# Nanobody design against a Bacillus DUF3775 protein

A tyrosine on one helix of the target, a DUF3775 domain-containing protein from Bacillus, offers an aromatic surface in a site that also holds hydrophobic side chains and several glutamates.

Target sequence: MLGEMNVILKGVIKLARDRRLFYEQLDKGDSGSSPQDIIDFSKSPEGQELAKKEELLENYLKELDFDTVKNIQTIMYLGRDKDYNKEDTPEEIYRKEREYFDSQGWNSQDIEINKIVEKAPLDKYLEDGLEILKITTLK

Starting nanobody: QLQLVESGGGLVQAGGSMRLSCAASGTISNFFLGWHRQAPGKQRELVAKIIWDVTGADDSVKGRFTISRDNTKNTVYLQMNSLKVEDTAVYYCAALSLRKGGALYWGQGTQVTVSS

Co-folded model of the target and the binder:
């Protein structure tokens, strides 16, 4: 589980970082297709490239089983909120966080994927969650 | 296909607040969303935008207007504070699909009138 999850999480982080960095350069840069004008953006090559990056992330998540999606969401919220007992072991931190979400109930897989896709900066939340859990990435 | 319906507009005194809502007929989580406005005799202009959890606003309304969304209700909001007479316009909700072939959808608009 941990080895397969590490590979999956690296994939999600890469795709999330790619879309974030692409958007940030556009939002800060002086381009003829600035994201400050949604109408012009929708017709631009830059808008089409952002849509492609978004689709890549969403399709990656859609190919995962639902339990894996739940794990990713759990790690994401852990990294975003950082609401855990610092005296707990990494294993206890994850178990308690996952049990909390299990007790609240899950919506459909599509809804839970949408919650992941809509977060920004998703890559940073996941990296922070992995750091809290002491899960080693390739960096 | 995606329908957008704005509500919440009306008459408000300068300095007042108003919240606009835009109800979508389907999921909006993969959309680049925005509010535009058009004053009489002027071109339609972007007021505020949201993609993922990242928001932006035109300089003319920055600090006064806040865009947000509730994906569980498929609704986009515009909170307008410290309203000025020059904010008087028809406000339109826009949604750009981030899917291949990206369709752009518009609402019918809601009138906001700010009186002195």
């Amino acid at each position: 589980m941990l080895g397969e999850m590490n590979v999956i999480l690296k994939g999600v982080i890469k795709l999330a970082r790619d879309r974030r960095l692409f958007y940030e350069q556009l939002d800060k840069g002086d381009s003829g297709s600035s994201p400050q004008d949604i109408i012009d953006f929708s017709k631009s090559p830059e808008g089409q490239e952002l849509a492609k990056k978004e689709e890549l992330l969403e399709n990656y998540l859609k190919e995962l089983d639902f339990d894996t999606v739940k794990n990713i969401q759990t790690i994401m919220y852990l990294g975003r909120d950082k609401d855990y007992n610092k005296e707990d072991t990494p294993e206890e931190i994850y178990r308690k966080e996952r049990e909390y979400f299990d007790s609240q109930g899950w919506n459909s897989q599509d809804i839970e994927i949408n919650k992941i896709v809509e977060k920004a900066p998703l890559d940073k939340y996941l990296e922070d969650g992995l750091e809290i859990l002491k899960i080693t990435t390739l960096k | 296909q995606l329908q957008l319906v704005e509500s919440g507009g009306g008459l408000v005194q300068a300095g007042g607040s108003m919240r606009l809502s835009c109800a979508a007929s389907g999921t909006i989580s993969n959309f680049f969303l925005g509010w535009h406005r058009q004053a009489p005799g002027k071109q339609r202009e972007l007021v505020a935008k949201i993609i993922w959890d990242v928001t932006g606003a035109d300089d003319s309304v920055k600090g006064r207007f806040t865009i947000s969304r509730d994906n569980t209700k498929n609704t986009v909001y515009l909170q307008m504070n410290s309203l000025k007479v020059e904010d008087t316009a028809v406000y339109y909700c826009a949604a750009l699909s981030l899917r291949k072939g990206g369709a752009l959808y518009w609402g019918q608009g809601t009138q906001v009138t700010v009186s002195s």

Every structure and binding effect described here is a computational prediction, not a measurement. Numbering is sequential along each chain, and residues belong to the nanobody unless marked as the target's. Each trial mutates the parent sequence, the best design so far.

## Trial 1

F32L, D53E and L98N alter all three CDR loops. F32 rests on target I38 and F41, D53 meets target E118 and K119, and L98 touches target E54. The variant is a far poorer predicted binder. It has no reliably modelled placement, so contacts cannot explain the loss.

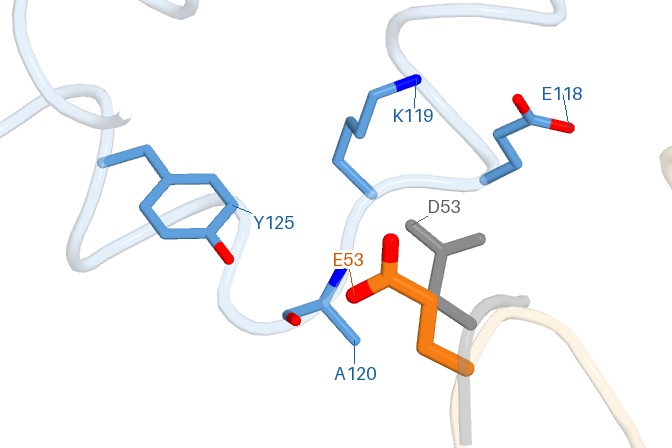
D53E beside target E118, K119, A120 and Y125, with the old side chain gray, the new one orange and the target blue. The close-ups each come from a single predicted structure, whose polar contacts are dashed; only those that persist from model to model count as bonds in the text.

## Trial 2

G101P replaces a CDR3 glycine that grazes target Q48. This gives a better predicted binder, which becomes the parent sequence. P101 lies against target K43, and the nanobody shifts, letting framework L46 form a backbone hydrogen bond with target S33. Proline may help by stiffening the loop.

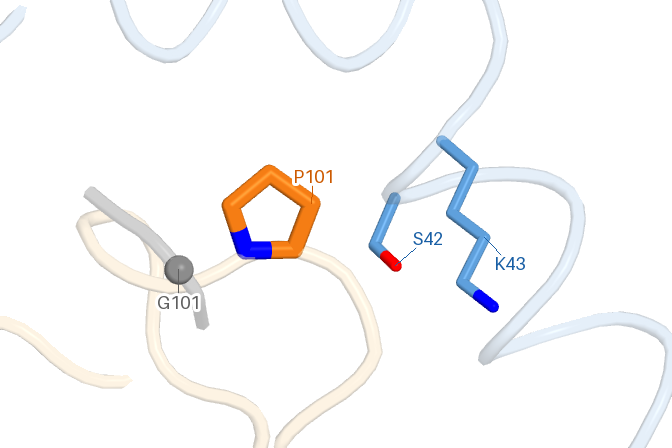
G101P near target S42 and K43, with the old binder overlaid on the new pose.

## Trial 3

S29T, F31Y and D53E come together. S29 hydrogen-bonds to target N114, F31 has no lasting contact, and D53 pairs its backbone with target E118 while touching K119. The result is a better predicted binder, and all three carry forward. T29 additionally reaches target V117, Y31 stays uninvolved, and E53 forms a salt bridge with target K119, though near the like-charged E118. The extra methyl or the longer acid could be responsible.

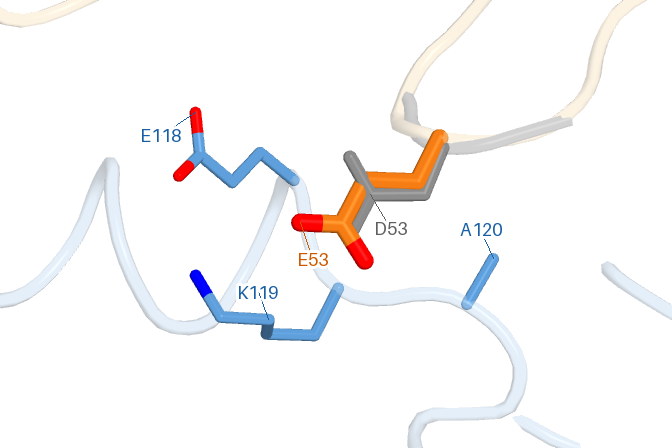
D53E with target E118, K119 and A120.

## Trial 4

I51L and V54I change two CDR2 residues lying on target Y23, while A103V changes one without a steady partner. The new sequence is a better predicted binder and takes over as parent. L51 and I54 keep the tyrosine contact, I54 adds target A120, and V103 remains unengaged. Fuller hydrophobic packing may outweigh the loss of E53's salt bridge.

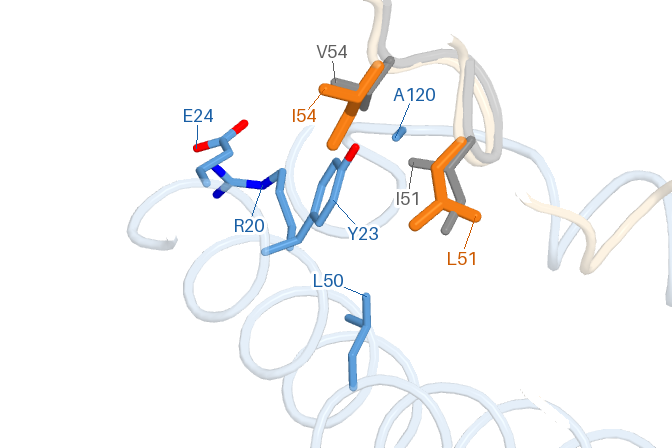
V54I and I51L around target Y23, L50 and A120.

## Trial 5

The mutations are E53T, G56S and L98I. In the parent sequence, E53 meets target E118 and K119, G56 skims target D30, and L98 sits on target L50 and A51. Together they make a far poorer predicted binder. I98 moves to target A51 and E54, S56 has no steady contact, and T53 loses the backbone bond to target E118, a plausible cause.

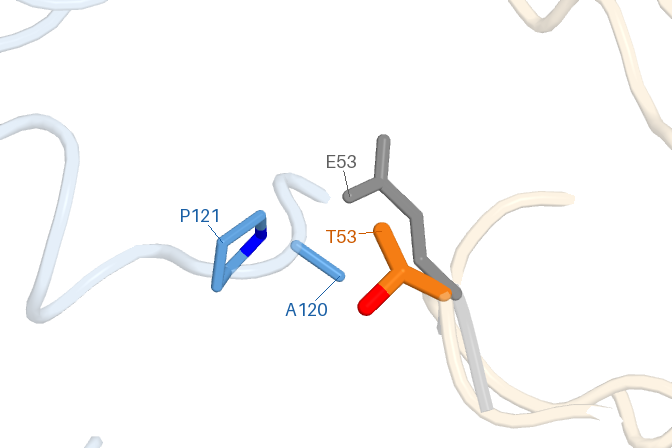
E53T near target A120 and P121, with the old binder overlaid on the new pose.

## Trial 6

G56S is tried alone, at the glycine skimming target D30. It is neither a better nor a poorer predicted binder, so the parent sequence stays. S56 only brushes target D27 and D30. The previous loss therefore probably involves E53T or L98I.

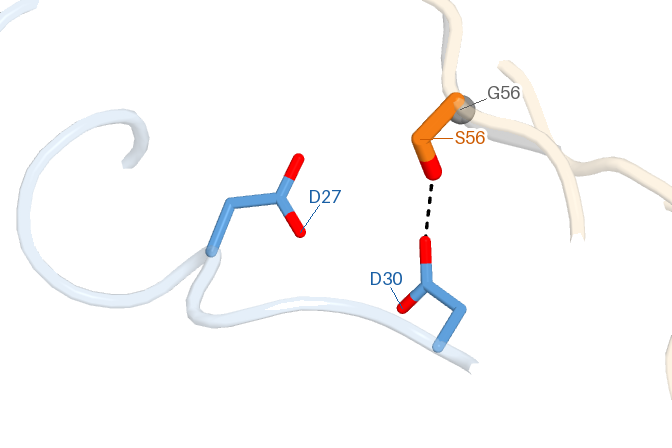
G56S beside target D27 and D30.

## Trial 7

F32L, L96R and R99T are combined. F32 now contacts target Y23, F41 and L50, L96 touches target S42, and R99 forms a salt bridge with target E58. A far poorer predicted binder results, with no dependable pose. Crowding by R96 or removal of the salt bridge could contribute.

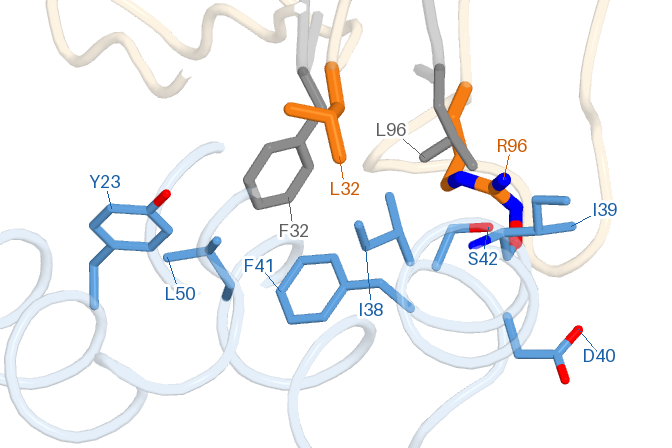
L96R and F32L with target Y23, F41, S42 and L50.

## Trial 8

R99H, P101Y and L104Y put aromatic rings into CDR3. R99 engages target E55 and E58, P101 target S42 and K43, and L104 target P35 and I39. This design is a much poorer predicted binder. H99 trades the salt bridge for a hydrogen bond, Y101 lies instead on target Q48 and A51, and Y104 adds target I38. The added bulk apparently cannot make up for the lost charge or proline.

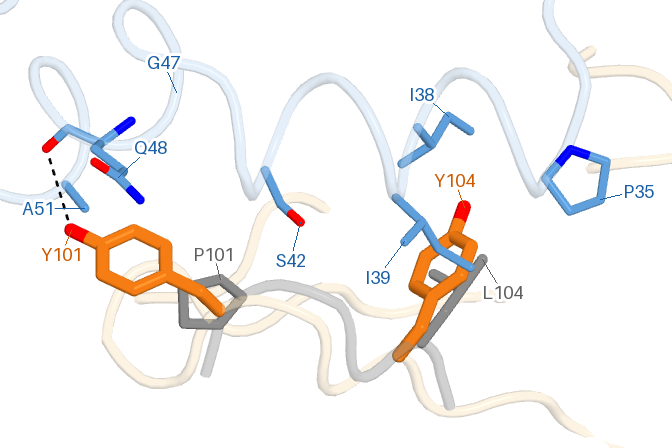
L104Y and P101Y with target P35, I38, I39, Q48 and A51.

## Trial 9

L98Y enlarges the leucine on target L50 and A51. The mutant is a poorer predicted binder. Y98 reaches target F41, but F32 loses its contacts with target Y23, F41 and L50, suggesting that the two rings compete for space.

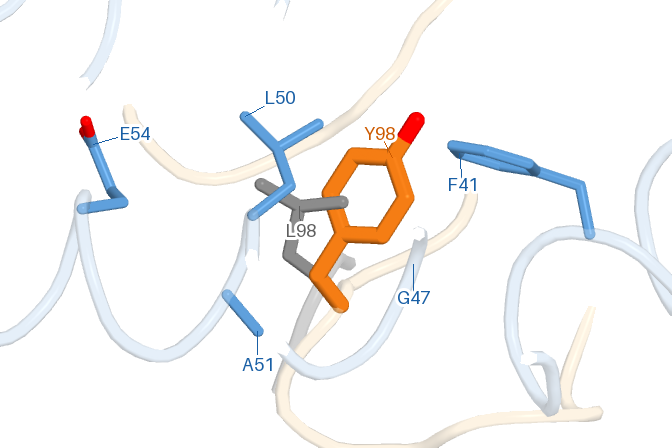
L98Y among target F41, L50, A51 and E54.

## Trial 10

N30H, F32L and P101A change N30, which contacts target E54 and E58, F32 on the patch around target Y23, and P101 on target S42 and K43. The variant is about as good a predicted binder as the parent sequence and is not kept. H30 hydrogen-bonds to both glutamates, L32 nearly leaves the surface, and A101 retains only target K43. Gains and losses may cancel.

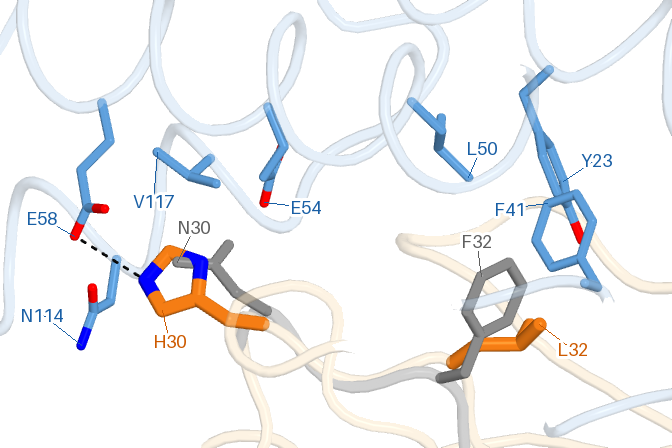
N30H and F32L with target Y23, F41, E54 and E58.

## Trial 11

N30H and F32L return at the same sites, now with S97H, at a serine lacking steady contact. This combination is a better predicted binder and becomes the parent sequence. H30 again bonds to target E54 and E58, L32 makes only glancing contact, and L51 gains target L50. The difference from trial 10 could reflect keeping P101 or an indirect effect of H97, which finds no stable partner.

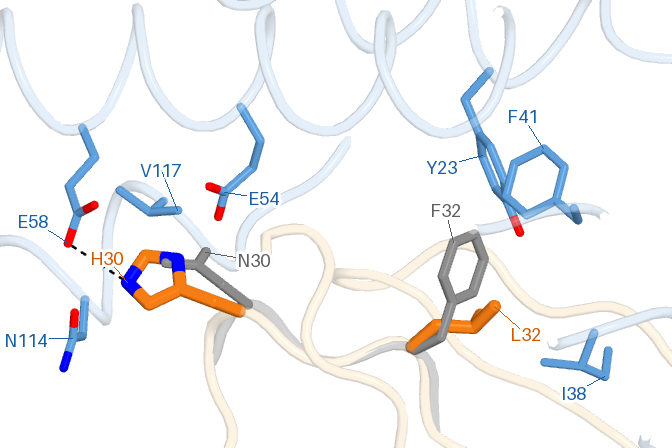
N30H and F32L with target Y23, I38, E54 and E58.

## Trial 12

D58M replaces an aspartate that touches target S31 and hydrogen-bonds to the backbone of target G32. The outcome is a comparable predicted binder, and D58 stays. M58 makes no lasting contact, while K49 switches its salt bridge from target D30 to D27, perhaps compensating.

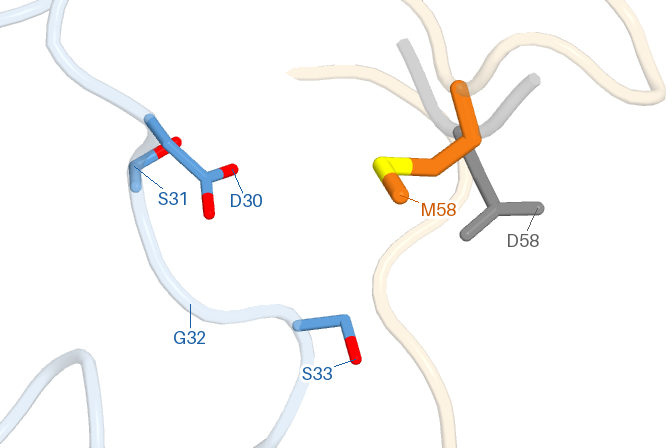
D58M beside target D30, S31, G32 and S33.

## Trial 13

L51V, W52E and R99V affect L51 on target Y23 and L50, W52 amid target R19, Y23, L50, E54, E118 and A120, and R99, paired with target E54 and E58. They yield a far poorer predicted binder that cannot be placed reliably. Replacing a large ring with an acid among glutamates, while removing a positive charge, probably costs both packing and attraction.

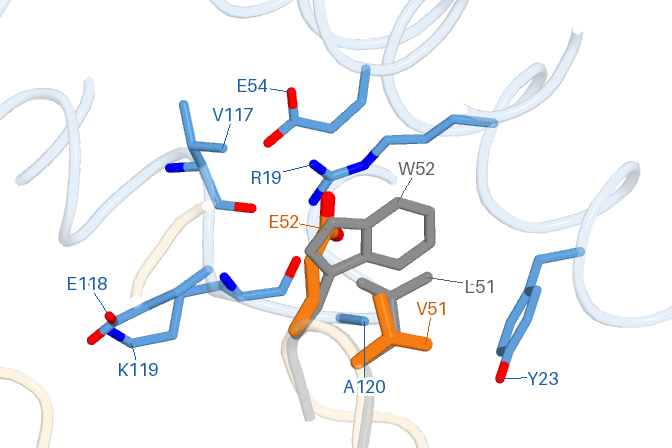
W52E and L51V near target R19, Y23, E54 and E118, with the variant overlaid on the earlier pose.

## Trial 14

L51I, E53D and P101G restore starting residues. L51 touches target Y23 and L50, E53 target E118, K119 and A120, and P101 target S42 and K43. The reversion is a poorer predicted binder. I51 loses target L50, D53 lacks the hydrogen bond to target A120, and G101 hardly reaches the surface. Reduced reach and a looser loop may both matter.

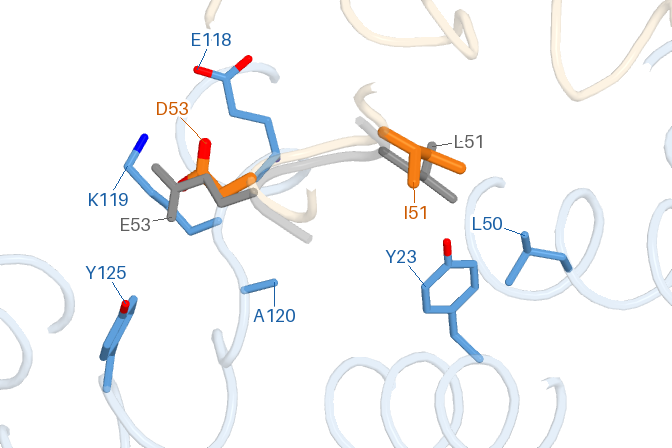
E53D and L51I with target Y23, L50, E118, K119 and A120.

## Trial 15

H30R, L98W and L104I replace H30 on target E54 and E58, L98 on target A51 and E54, and L104 on target P35, I38 and I39. Compared with the parent sequence, this is a far poorer predicted binder. R30 pairs with target E58 but approaches the positive K62, W98 covers target L50 as L51 loses it, and I104 gives up target I38. Repulsion and crowding are plausible causes.

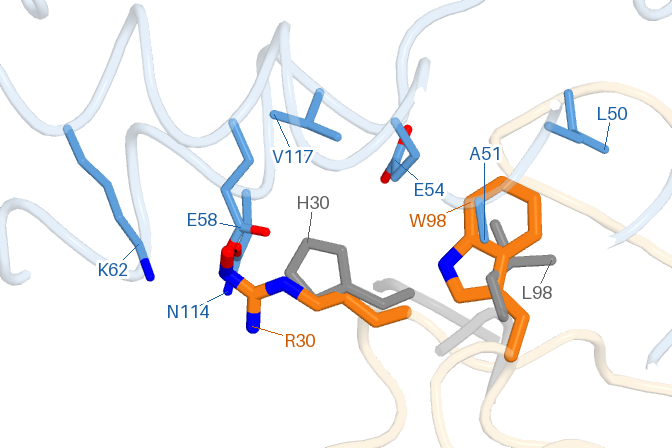
L98W and H30R with target L50, A51, E58 and K62.

## What the target wants

The best design comes from trial 11 and is a far better predicted binder than the start. It carries S29T, N30H, F31Y, F32L, I51L, D53E, V54I, S97H, G101P and A103V.

Final sequence: QLQLVESGGGLVQAGGSMRLSCAASGTITHYLLGWHRQAPGKQRELVAKILWEITGADDSVKGRFTISRDNTKNTVYLQMNSLKVEDTAVYYCAALHLRKPGVLYWGQGTQVTVSS

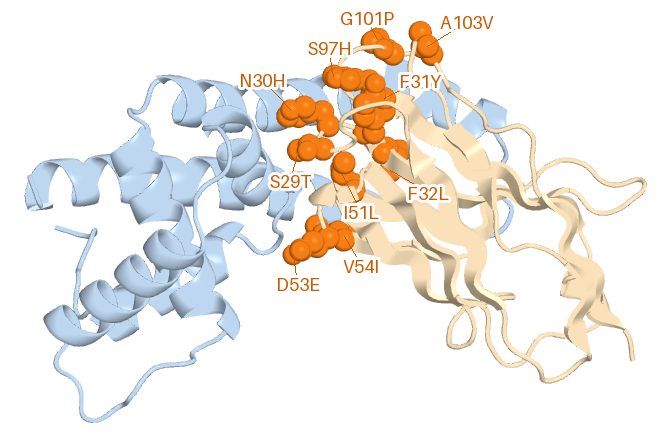
The final complex, with the target pale blue, the nanobody pale orange and mutated side chains as orange spheres.

The predictions favor a hydrophobic cluster of L51, W52 and I54 around target Y23, beside E53, whose backbone pairs with target E118. Target E54 and E58 suit a hydrogen-bonding H30 and a positive R99. CDR3 favors proline at 101 and retains leucines at 96, 98 and 104, while framework L46 pairs with target S33. Positions 56 and 58 tolerate the substitutions tried.

The predictions argue against tyrosine at 98. Tryptophan there, an acid at 52, threonine at 53, arginine at 30 or 96, and removal of R99 also look best avoided, though each appears only alongside other mutations.